Nanobody variants against an NADH:ubiquinone oxidoreductase 30kDa subunit domain

The target is the NADH:ubiquinone oxidoreductase 30kDa subunit domain-containing protein from Eubacteriales: MEPINEIIPIEMDQFLSTVIQFKMDKMRLVQICASRLPAQYELSYCFARELDMWTLRLVVDEDTPVPSITQMYPCAFLQENETAELFGVKIQNIEHDYNSRLYRIDRETPFKEKG

The starting nanobody, numbered sequentially along its chain, is: QVQLVESGGGLVQAGGSLRLACIASGRTADSNINAWFRQAPGKEREFVAAIILEDGMTYYGESVKGRFTISRDNAKNTVYLQMNRLKPEDTAVYFCAADHFTRSGKRPTIPKYFWGQGTQVTVSS

All structures and binding changes here are computed predictions, not measurements.

With I52W, Y59A, P108I and P111N, the first variant ranks far lower than the starting design. Originally, the binder's CDR2 residues I52 and Y59 rest on target I20. In CDR3, P108 sits against target F22, M27 and W54, and P111 against target S17, T18 and Q21. No reliable pose emerges, so none of the four replacements can be singled out.

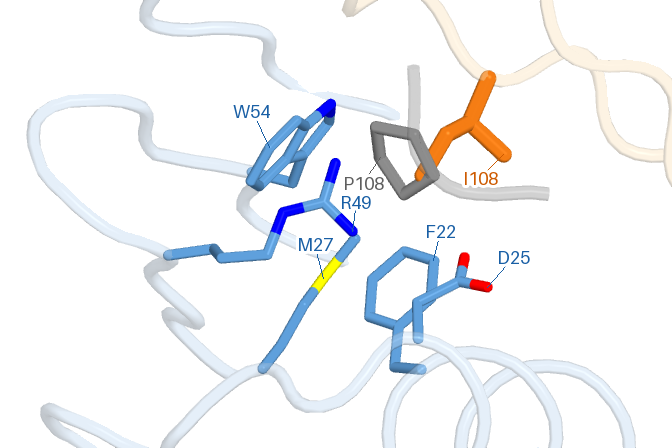
P108I near target F22, M27 and W54, with the old side chain gray, the new one orange and target residues blue. The close-ups each come from a single predicted structure, whose polar contacts are dashed; the text follows the consensus of the predictions, so the two can differ.

R107W with P108M makes the modelled interaction weaker. Methionine keeps the proline's partners and adds target D25, but tryptophan gives up the arginine's packing on target W54 and only grazes R49. Binder K106 also loses its backbone hydrogen bond to target R49, suggesting that the bulkier pair unsettles the loop.

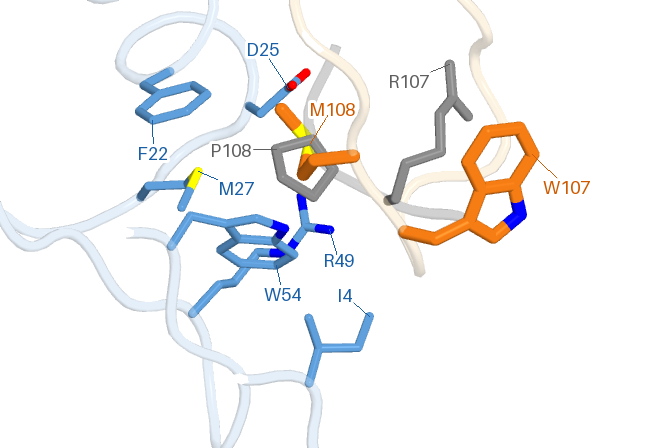
P108M and R107W beside target F22, M27, R49 and W54.

Combining I33L, Y59R, R107Y and P111A ranks far worse. All four original residues pack on the target, including CDR1's I33 on target I20. A charge at 59 may suit the surface around target I20 and M72 poorly, but there is no dependable pose to check.

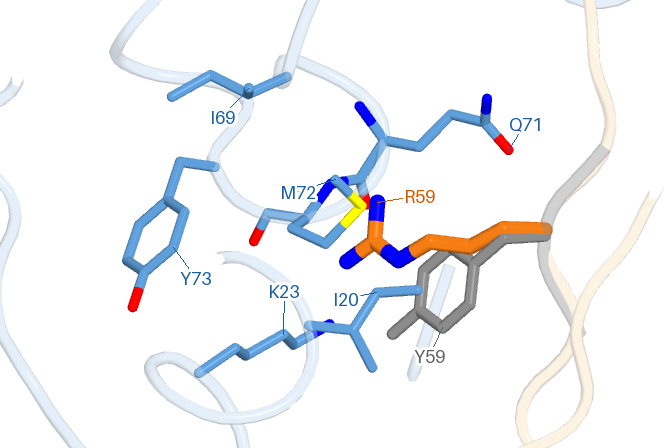
Y59R near target I20, Q71 and M72, with the variant laid onto the earlier pose.

M57V, R107Y, T109Q and Y113W leave the ranking about level. Y107 retains target W54 and adds I4, while W113 adds a hydrogen bond to target S17. Against that, Q109 loses the threonine's backbone hydrogen bond to target D25, so gains and losses may cancel. Position 57 makes no steady contact either way.

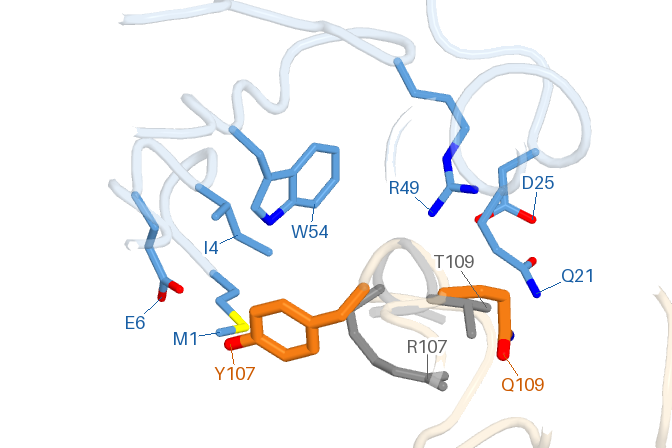
R107Y and T109Q with target I4, Q21, D25 and W54.

A50M, E54L, D99L and T109V also rank much like the incumbent, still the starting design. Binder positions 50 and 54 remain marginal, L99 picks up target S17, and V109 lets go of target D25. The pose shifts, and binder S104 bonds to that aspartate instead, apparently an even trade.

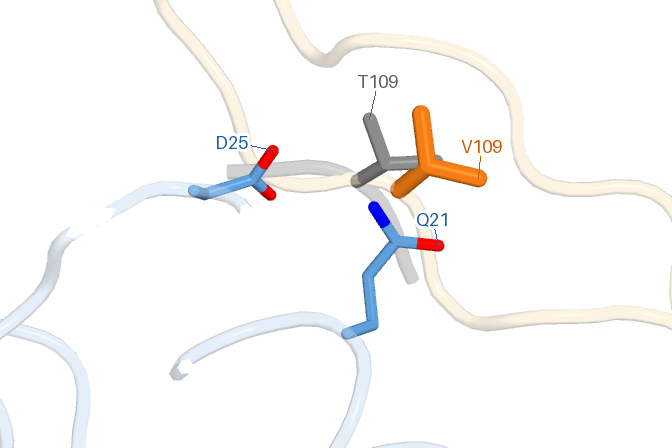
T109V beside target Q21 and D25.

The pair I33L and D55N makes little difference to the modelled interaction. Leucine only brushes target I20, where isoleucine packed, and binder position 55 has no steady partner before or after. That CDR1 contact seems dispensable.

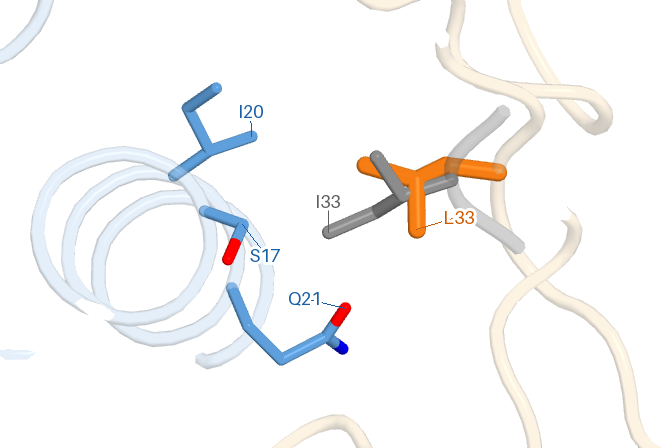
I33L near target S17, I20 and Q21.

Y59W together with P111Q ranks lower. Both replacements enlarge side chains already lying against the target, Y59 on I20, Q71 and M72, and P111 on the helix around S17. Crowding is plausible, though the pose is too uncertain to show it.

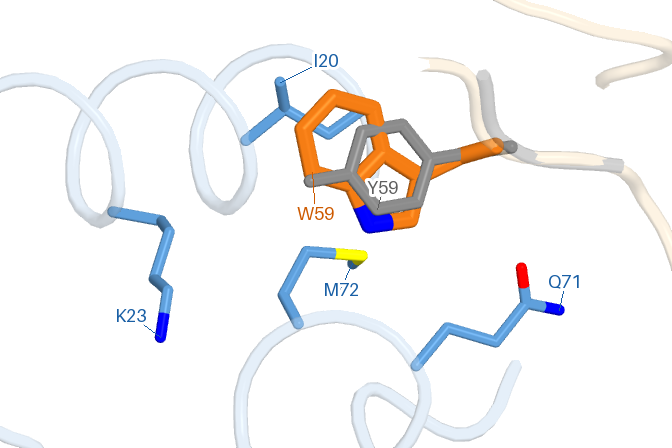
Y59W near target I20, Q71 and M72.

Under P108E and P111N, the modelled interaction gets much weaker, with no settled pose. Removing both prolines probably loosens CDR3, and glutamate would bring a charge to the greasy patch of target F22, M27 and W54. Their separate costs are unknown.

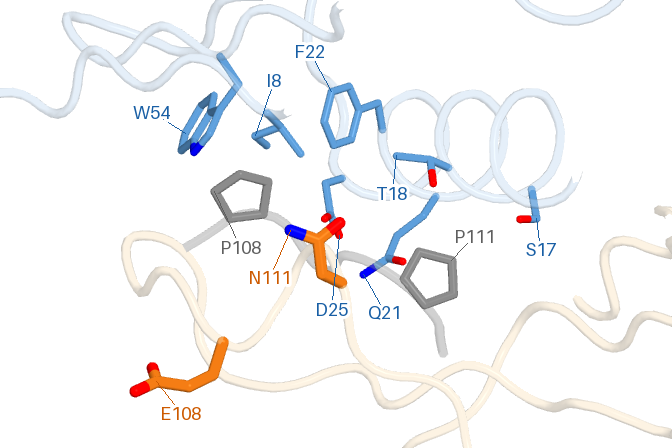
P111N and P108E with target S17, T18, Q21, F22 and W54.

The variant carrying I33F, I52F, K106R and P108T ranks worse. It introduces rings at two binder positions that touched target I20, alters the lysine whose backbone bonded to target R49, and removes the proline from target F22. Without a trustworthy pose, the cause stays open.

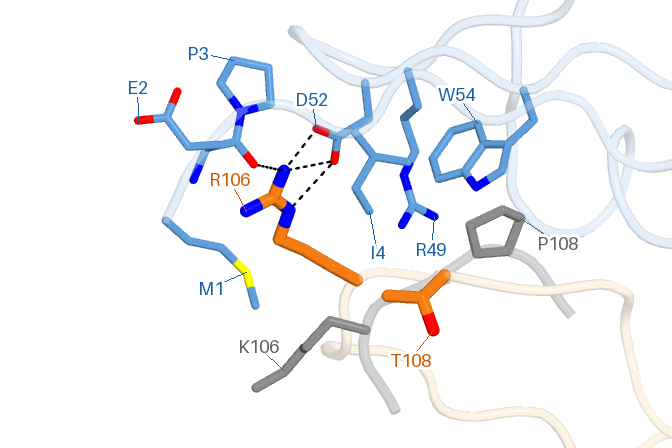
K106R and P108T near target I4, R49, D52 and W54.

E54Q and P111T hold the ranking roughly steady. Binder position 54 still just skims target M24. Threonine gives up the proline's packing on target T18 and Q21, but stays on S17 and hydrogen-bonds to its backbone. Proline is therefore not obligatory at 111, at least when a small polar residue can compensate.

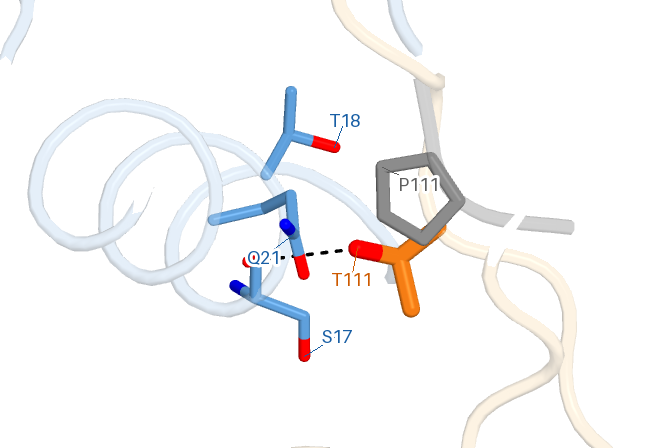
P111T beside target S17, T18 and Q21.

With N32I, I33Y, I110V and Y113S, the rank again scarcely moves. In a shifted pose, I32 keeps target M24, and Y33 spreads across target L16, S17 and I20. V110 trades target I8 and F22 for I10 and Q14, while S113 leaves target S17, which binder D99 takes up. Contacts are rearranged with no evident profit.

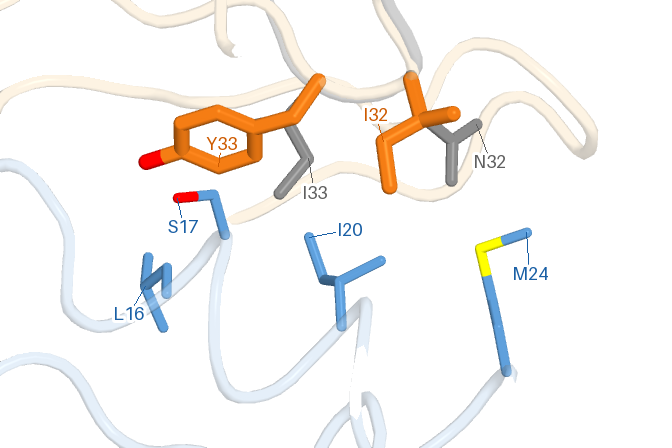
I33Y and N32I near target L16, S17, I20 and M24, with the old binder laid onto the new pose.

D99T, T102P, K106R and I110V make the modelled interaction stronger, and this variant becomes the incumbent. Where lysine offered only a backbone bond to target R49, R106 also packs on target M1, I4 and D52, hydrogen-bonds to the E2 backbone and forms a salt bridge with D52. Its broad guanidinium group suits this mix of acceptors. T99 and P102 have no steady partners, and V110 moves to target I10. Arginine is the likeliest contributor, although it is not isolated here.

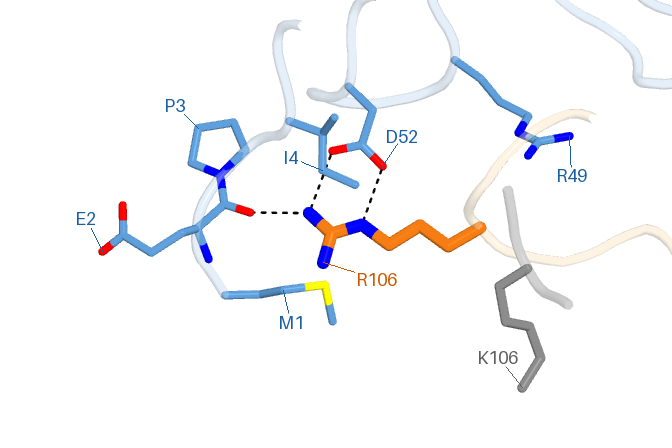
K106R with target M1, E2, I4, R49 and D52.

Applied to this new incumbent, I52F, P102D, R106K and P111Q rank far lower. They remove the arginine that bridged to target D52, change the packing on target I20, M24 and Q21, and take two prolines out of CDR3. The variant has no convincing placement, so blame cannot be divided.

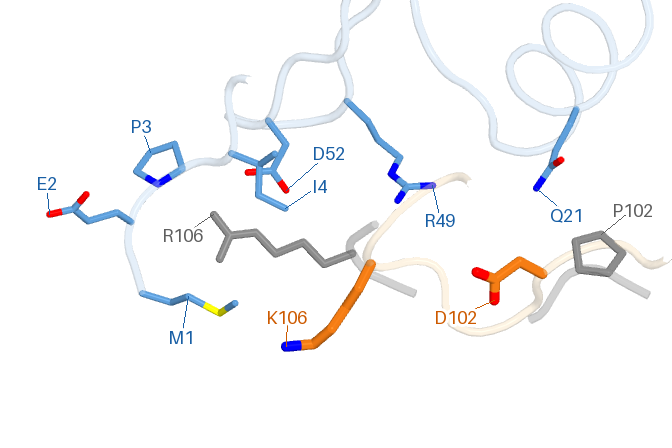
R106K and P102D with target E2, I4, Q21 and D52.

The modelled interaction weakens with A50V and R106F. Valine packs more fully on target I20, but phenylalanine keeps only the backbone bond to target R49, which needs no particular side chain. Losing the links to target E2 and D52 probably outweighs the added packing.

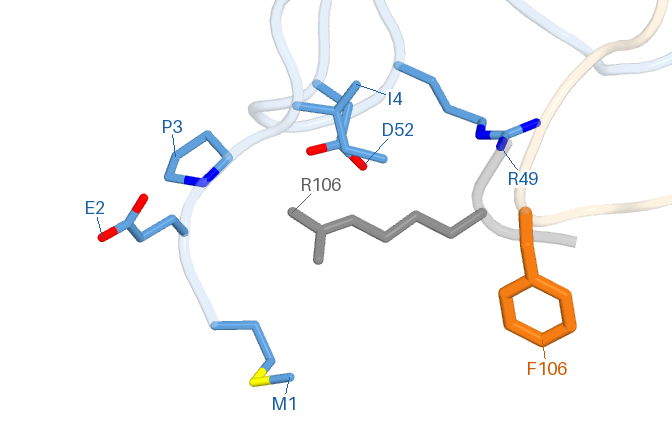
R106F near target E2, R49 and D52.

S104G and Y113P rank higher, and both are carried forward. Glycine gives up a hydrogen bond to target D25, and proline exchanges packing on target S17 for a glancing touch on D13. Elsewhere, binder E54 and F101 gain target M24 as I33 leaves it. The local contacts do not explain the improvement; a more favorable CDR3 backbone shape is one possibility.

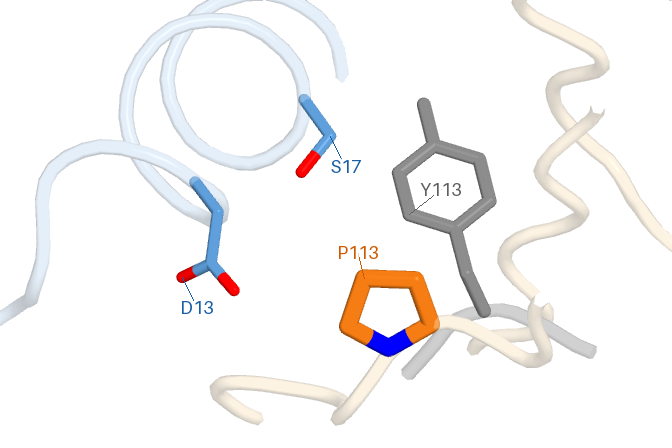
Y113P beside target D13 and S17.

Against that incumbent, T58D, Y59F, R106K and R107I rank worse. Binder position 58 remains peripheral, and F59 keeps all the tyrosine's partners. K106, however, loses the arginine's whole network, and I107 cannot replace the salt bridge that R107 now makes with target E6. The loss most likely lies with these two, fitting a preference for arginine along this acidic edge.

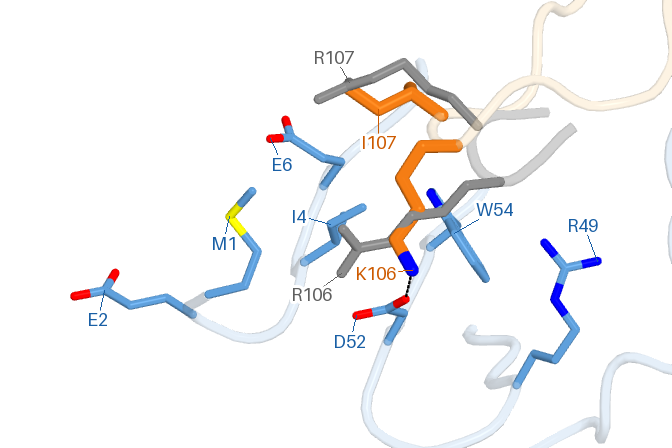
R106K and R107I with target E2, I4, E6, D52 and W54.

With Y59Q and G105L, the modelled interaction gets stronger, and both replacements are kept. The pose shifts: Q59 stays on target I20 but exchanges Q71 and M72 for K23 and M24, while L105 preserves the glycine's backbone bond to target R49. In the binder's framework, F37 gains target L16 and E44 reaches target P65 and P67, as I33 releases target S17 and I20. The slimmer residue at 59 may permit this reseating, but the two replacements are not separated.

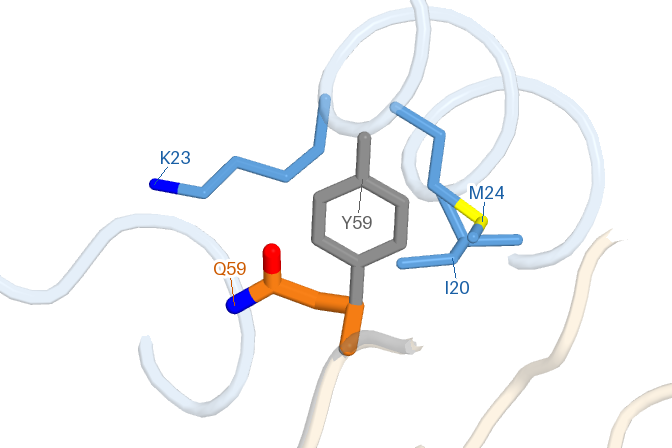
Y59Q near target I20, K23 and M24, with the old binder laid onto the new pose.

This variant is the best overall, ranking far higher than the start with a confidently predicted interface. It carries Y59Q, D99T, T102P, S104G, G105L, K106R, I110V and Y113P: QVQLVESGGGLVQAGGSLRLACIASGRTADSNINAWFRQAPGKEREFVAAIILEDGMTQYGESVKGRFTISRDNAKNTVYLQMNRLKPEDTAVYFCAATHFPRGLRRPTVPKPFWGQGTQVTVSS

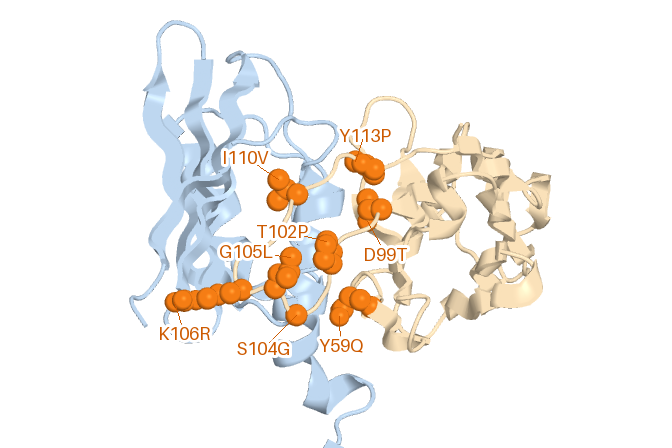
The final complex, target pale blue and binder pale orange, with side chains that differ from the start as orange spheres.

The predictions favor a binder whose CDR3 pairs positive charge with compact nonpolar packing. Arginine at 106 has the best support, engaging target D52 and the N-terminus. R107 and K112 complement target E6 and the E11/D13 pair, although tyrosine is tolerated at 107 in the starting design. P108 fits target F22, M27 and W54, and V110 lies on target I8 and T18.

The target helix from L16 to M24 takes mostly hydrophobic cover, from binder F37, F47, A50, I52 and M57, along with Q59. Framework residues E44, E62 and S63 add hydrogen bonds to target Q92, N93 and Q71.

The predictions argue against lysine or phenylalanine at 106 and against replacing P108, since every variant that does so ranks lower, though always alongside other replacements. The same caution applies to aromatic rings at 52. At 111 they favor keeping proline, with threonine the only substitute seen in a variant that holds its rank.